Scientist: The target is an HPr-related phosphotransferase system protein from Lentisphaera. Its site puts greasy side chains close to charged ones and exposed backbone, so a binder has to cover nonpolar surface without stranding polar groups.

The target sequence is MNRQIKVTVSNEYGLHARPAAMIVRALGDFESEVLLKTDSEEANCRNILDLMSLAAACGQELDIHANGPDSEDAINKLKDLFESKFGE

The starting minibinder, 65 residues long, is SEAERIFRAQMADLNQIISDLRKEVDSLFKSGAIDKKKYDAYRKLISVSPELDSLTLEKQYKANQ

Predicted structure:
């Protein structure tokens, strides 16, 4: 099942190591493949280095793409992380 | 205090994340999975992040005082 939503980075320093680690850890409960996409790049949400390399900053809009049997739950989990500013 | 325990735990977790990243990048280069250009870029990325992450945790600690 393919699912896609838009999120905005709202934590002050963006996708640095701690938020990236939170994303990777959150997906440990899910089977779906999940990607974050910008206009020019994409990152595998299970790869902390990919996520950090996006260099996504506060205010930047990203697309989350999820494909798999639990894609709705996985994408909602990540949506919650972004909306909570990664607890920052 | 409780705030101090949370802060120390968060800082320890951050240090572990950075340590694991350095080990992973070194392993990927040694195995040939990434080239030297990618290795250098990843090492630089990992070297910058700890300062930003620490500032975030310090702000949260101060806010909880």
């Amino acid at each position: 099942m393919n699912r896609q939503i838009k999120v905005t980075v709202s934590n002050e320093y963006g996708l640095h190591a701690r938020p990236a680690a939170m994303i990777v850890r959150a997906l440990g409960d899910f089977e779906s493949e999940v990607l974050l996409k910008t206009d020019s790049e994409e990152a595998n949400c299970r790869n902390i280095l990919d996520l950090m390399s996006l260099a996504a900053a506060c205010g930047q809009e990203l697309d989350i793409h999820a494909n798999g049997p639990d894609s709705e739950d996985a994408i909602n989990k990540l949506k919650d992380l972004f909306e909570s500013k990664f607890g920052e | 205090s409780e705030a101090e325990r949370i802060f120390r735990a968060q800082m320890a977790d951050l240090n572990q994340i950075i340590s694991d990243l350095r080990k992973e990048v070194d392993s990927l280069f040694k195995s040939g999975a990434i080239d030297k250009k990618k290795y250098d870029a990843y090492r630089k990325l990992i070297s910058v992040s700890p300062e930003l992450d620490s500032l975030t945790l310090e702000k949260q600690y101060k806010a909880n005082q």

How do they meet?

Colleague: Two binder helices lie against the site. Binder L21, V25, Y42, L45 and I46 cover a patch made of target I48, L49, M52 and S53, while binder S49 and D53 hydrogen-bond to the backbone around target A17. Every structure and outcome here is a model's prediction, with nothing measured.

Scientist: With substitutions always numbered on the binder, what happens with D13T, V25I and L57F together?

Colleague: D13 forms a salt bridge with target R25, V25 rests on target L49, and L57 lies against target R18. The design is far less likely to bind, by the model. It has no reliable placement, and the three effects cannot be separated. The starting design remains the parent sequence, on which substitutions are made until something beats it.

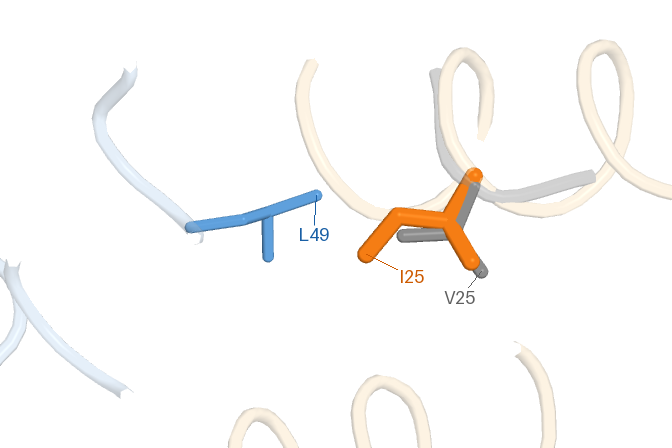
V25I near target L49, overlaid on the parent pose, with the old side chain gray, the new one orange and target residues blue. Only one of the repeated predictions is pictured each time, with dashes for its possible hydrogen bonds; a bond that most other predictions lack is treated as absent in the text.

Scientist: What about L45R?

Colleague: L45 sits against target M52 and S53. The substitution is predicted to diminish binding. Arginine contacts target M52 and A55 and hydrogen-bonds to the backbone of target L15 and M52, but that may not repay the cost of drawing a charge out of water.

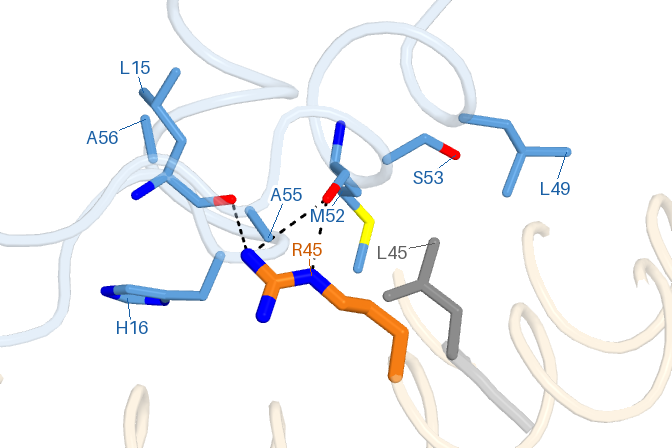
L45R among target L15, M52, S53 and A55.

Scientist: And L21F?

Colleague: L21 nestles against target I48 and L49. The modelled interface deteriorates sharply, and no dependable pose emerges. Phenylalanine is still hydrophobic, so the likely trouble is fitting a larger, rigid ring into leucine's space.

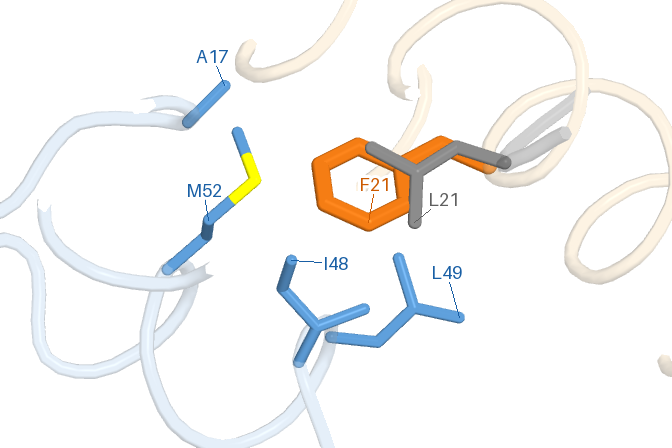
L21F beside target A17, I48, L49 and M52.

Scientist: How does L45E fare?

Colleague: It replaces the same leucine over target M52 and S53. By the model, this design is less likely to bind, and its placement is uncertain. Since either charge does worse than leucine, this spot seems to prefer a nonpolar side chain.

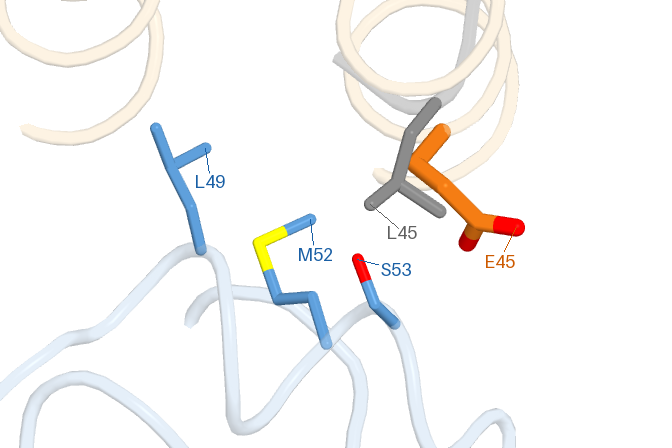
L45E with target L49, M52 and S53.

Scientist: What does I18L do?

Colleague: I18 only grazes target A17. Predicted binding is essentially unchanged. Leucine grazes the same residue, probably too lightly for its shape to matter, and the parent sequence keeps isoleucine.

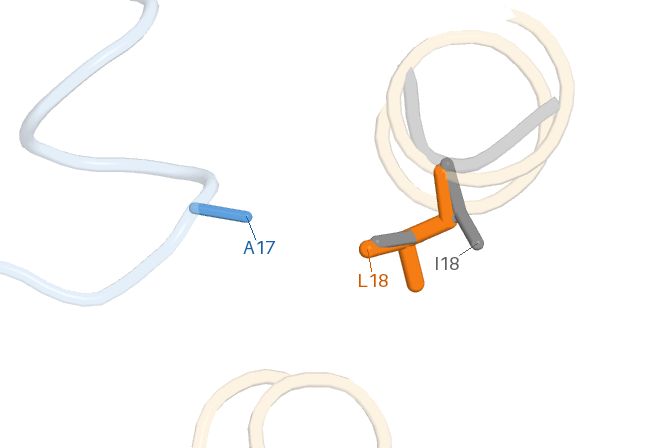
I18L next to target A17.

Scientist: And Y42I?

Colleague: Y42 leans on target L49. The substitution is predicted to diminish binding greatly, leaving no trustworthy pose. Isoleucine is shorter and branches right beside the backbone, which may fit this helical position poorly.

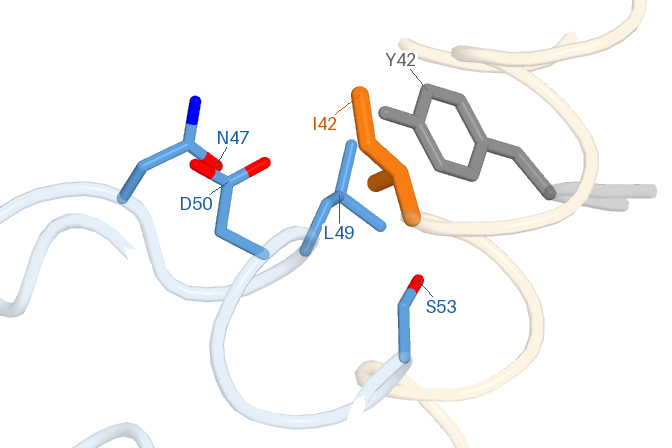
Y42I overlaid on the parent pose, near target N47, L49, D50 and S53.

Scientist: Suppose K37A comes with Y42L.

Colleague: K37 has no lasting contact with the target, while Y42 again starts on target L49. The modelled interface deteriorates. L42 touches target L49 and M52, and the binder shifts, bringing its L14 onto target M22 and R25. Meanwhile binder V25 leaves target L49, and binder D53 loses its hydrogen bond to target H16. That looks like a poor trade, though neither substitution can be singled out.

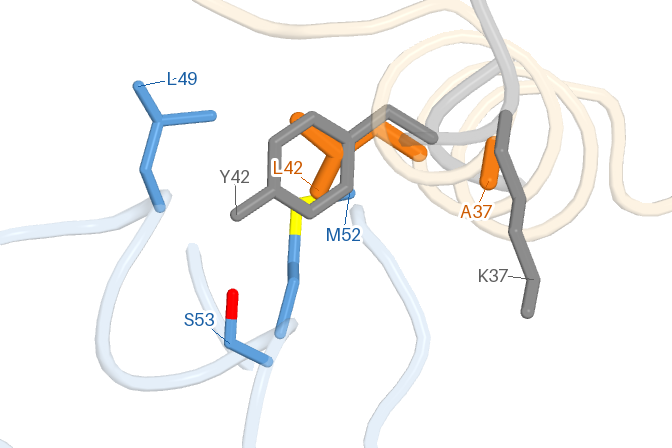
Y42L and K37A, with the old binder overlaid on the new pose and target L49, M52 and S53 shown.

Scientist: What of I17M, L21P and L45P?

Colleague: I17 touches target A21 and R25, L21 touches target I48 and L49, and L45 touches target M52 and S53. The model makes this design much less likely to bind and cannot place it reliably. Proline lacks the backbone hydrogen that a helix needs, so one in each helix plausibly disturbs the fold. The part played by I17M is unknown.

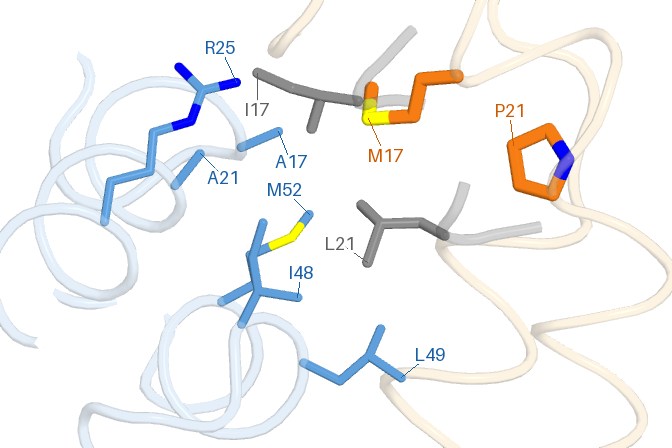
L21P and I17M overlaid on the parent pose, near target A21, R25, I48 and L49.

Scientist: How about F7Y with L28M?

Colleague: Neither original residue touches the target consistently. The pair is predicted to boost binding, and this becomes the parent sequence. M28 brushes target L49, while binder D53 gains packing against target R18 and binder L55 against target Y13. Flexible methionine may extend the hydrophobic edge, but its contribution cannot be separated from that of Y7, which stays off the target.

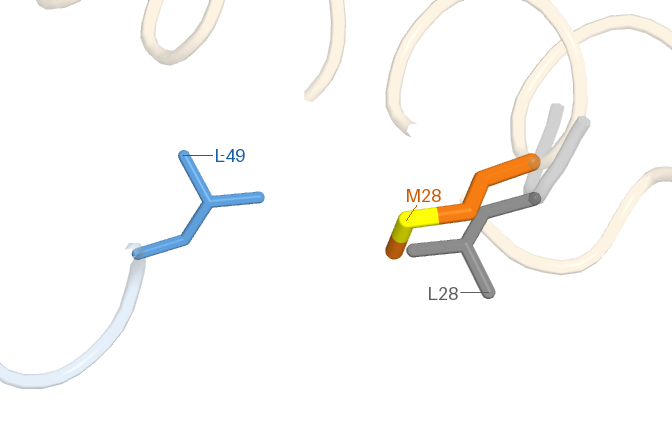
L28M beside target L49.

Scientist: What follows from D35N?

Colleague: D35 lies in the binder's loop, with no regular partner on the target. The modelled interface holds level. Asparagine finds no partner either, so this charge appears unimportant, and D35 stays.

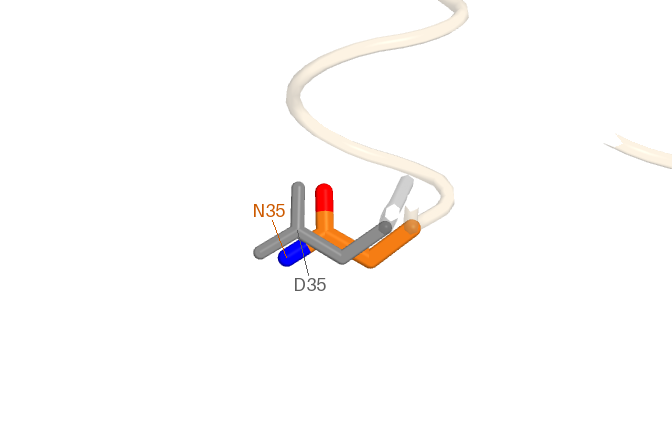
D35N, with no target residue close enough to draw.

Scientist: And Q10N with T56E?

Colleague: Q10 skims target R18, and T56 rests against target E88. The design is about as likely to bind as the parent sequence, by the model, and is not kept. N10 still skims that arginine. E56 hydrogen-bonds to target N11 and H16 but puts a negative charge beside target E88, so attraction and repulsion may cancel.

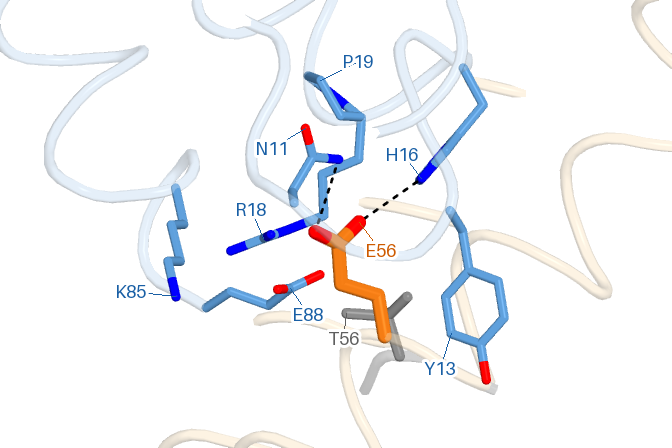
T56E among target N11, H16 and E88.

Scientist: What do I17L, D53H and L55I do together?

Colleague: I17 contacts target A21, and L55 contacts target Y13. D53 hydrogen-bonds to target H16 and to the backbone of target A17 and R18. The combination is predicted to diminish binding. L17 and I55 keep their partners, with L17 also reaching target A17. H53 lies against target H16 and R18 without the hydrogen bonds, and binder D13 loses its salt bridge to target R25. Aspartate suits the free backbone NH groups at the start of a target helix, so its loss is a plausible cause.

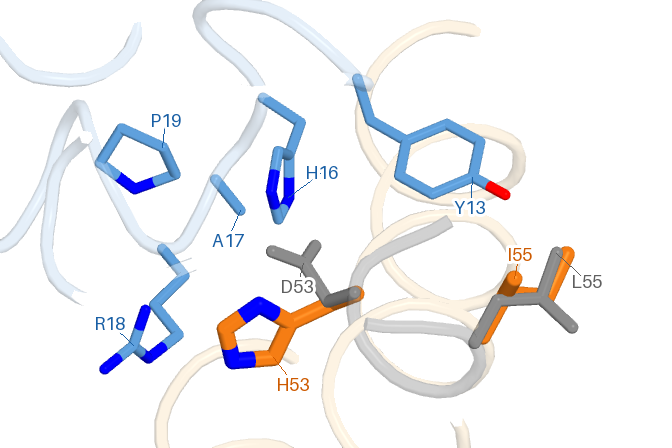
D53H and L55I with target Y13, H16, A17 and R18.

Scientist: And L55I alone?

Colleague: Again the leucine starts against target Y13. Predicted binding hardly moves, and L55 stays. Isoleucine touches that tyrosine more lightly, apparently at little cost. This points to I17L, D53H or the combination as the source of the previous loss.

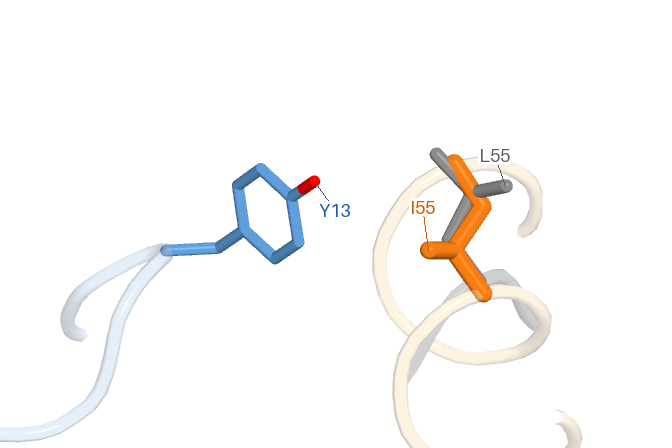
L55I beside target Y13.

Scientist: What happens with S27G, P50H and E58Y?

Colleague: All three positions are in binder helices, without persistent target contacts. The modelled interface improves greatly, making this the parent sequence. The new residues also stay off the target, but binder L21 gains target M52 and binder K59 hydrogen-bonds to target Y13, while binder L45 leaves target S53. Removing a proline may let the second helix settle better. Still, no substitution is isolated, and the contacts alone do not explain so large a gain.

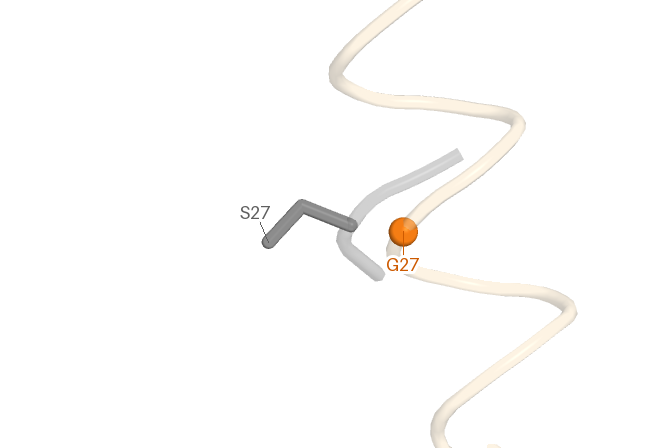
S27G, with no target residue near enough to show.

Scientist: How does Y42L do by itself on this parent sequence?

Colleague: Y42 still lies against target L49. The model finds binding about equally likely, so tyrosine is retained. L42 just brushes target S53, and binder E24 now contacts target L49. The ring therefore seems dispensable here. The earlier loss with Y42L could reflect K37A or the different parent sequence.

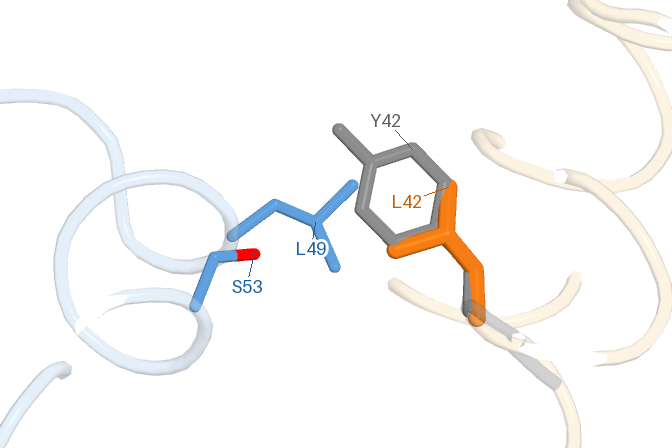
Y42L near target L49 and S53.

Scientist: What about I17V and L57R?

Colleague: I17 sits on target A21, and L57 on target R18. Together the substitutions are predicted to diminish binding. Both contacts persist, but R57 brings a positive charge next to the target's arginine. Repulsion is a reasonable suspect, although the smaller valine may also contribute.

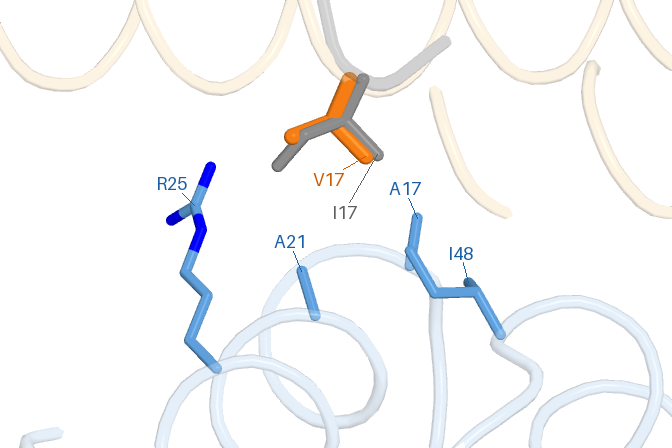
I17V among target A17, A21, R25 and I48.

Scientist: And L55M?

Colleague: L55 rests on target Y13. The modelled interface is no better or worse, and leucine remains. Methionine makes only glancing contact with the tyrosine, as isoleucine does, suggesting a position tolerant of different nonpolar shapes.

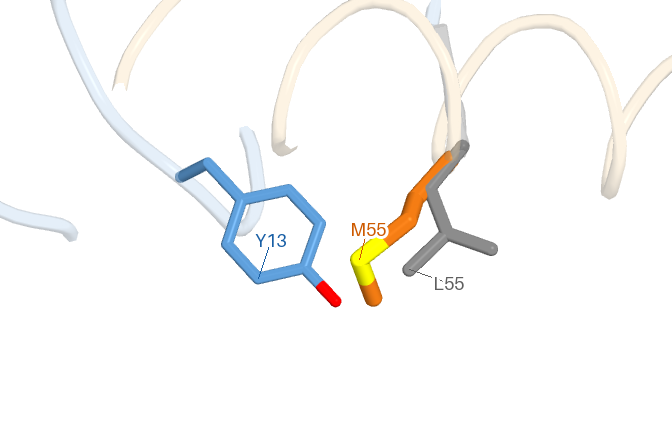
L55M next to target Y13.

Scientist: What does Q60M change?

Colleague: Q60 hydrogen-bonds to the backbone of target G87. This design is more likely to bind, by the model, and becomes the parent sequence. Methionine gives up the bond and lies against target E88. A hydrogen bond near a chain end may be worth little in competition with water, whereas methionine can cover the glutamate's nonpolar carbons.

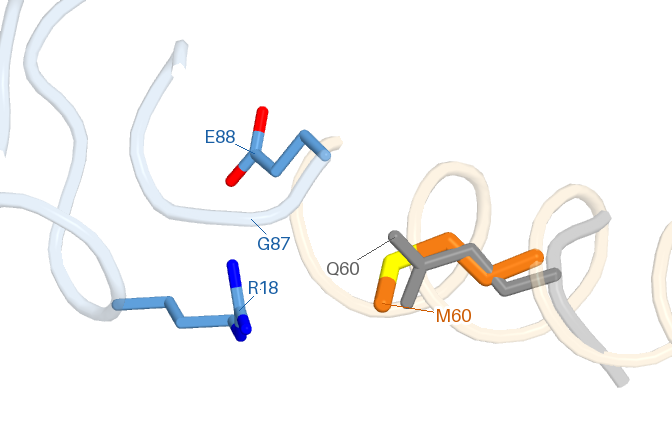
Q60M with target R18, G87 and E88.

Scientist: How about L21Y, S49A and L52K?

Colleague: L21 contacts target I48, L49 and M52. S49 touches target H16 and hydrogen-bonds to the backbone of target A17, and L52 covers target Y13 and H16. The modelled interface deteriorates severely. The binder shifts, with Y21 keeping only target I48, A49 moving to target M52 without a hydrogen bond, and K52 losing touch with the target. A bulky ring, a missing hydroxyl and a charge replacing leucine could each contribute.

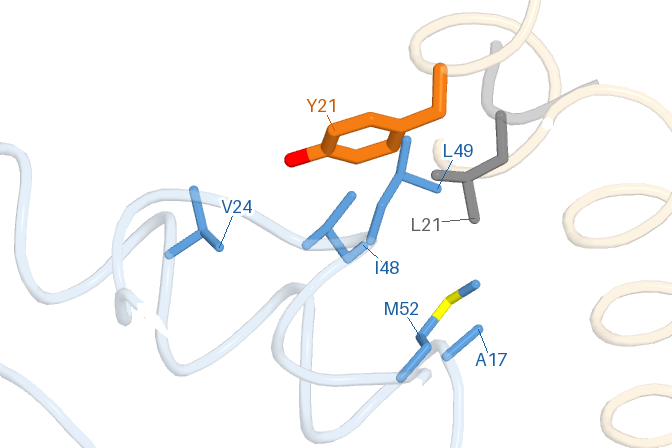
L21Y among target A17, V24, I48, L49 and M52.

Scientist: Which design comes out best overall?

Colleague: The one carrying F7Y, S27G, L28M, P50H, E58Y and Q60M. By the model, it is far more likely to bind than the start, and its interface is predicted with confidence.

Its sequence is SEAERIYRAQMADLNQIISDLRKEVDGMFKSGAIDKKKYDAYRKLISVSHELDSLTLYKMYKANQ

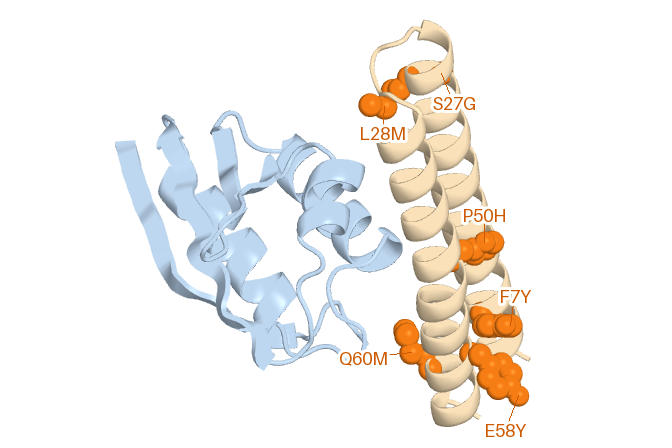
The whole final complex, with the target pale blue, the binder pale orange and side chains that differ from the start as orange spheres.

Scientist: So what does this target want from a binder?

Colleague: The predictions favor aliphatic side chains at binder 21, 25, 45 and 46, covering target I48, L49 and M52. The clearest evidence is for leucine at 21 and 45. Beside that patch, they favor small hydrogen-bonding residues, binder S49 and D53, against the backbone around target A17 and R18, though these are only changed in combinations.

Around this core, the best model pairs binder D13 with target R25 and binder K59 with target E12. It also sets nonpolar binder I17 on target A21, L52 and L55 on target Y13, L57 on target R18, and M60 on target E88. Positions off the interface deserve attention too, since S27G, P50H and E58Y together give the largest predicted gain.

The predictions argue against an aromatic ring at binder 21, either charge at 45 and isoleucine at 42. More tentatively, because other substitutions come with them, they disfavor proline within the binder's helices, lysine at binder 52 and a positive charge facing target R18.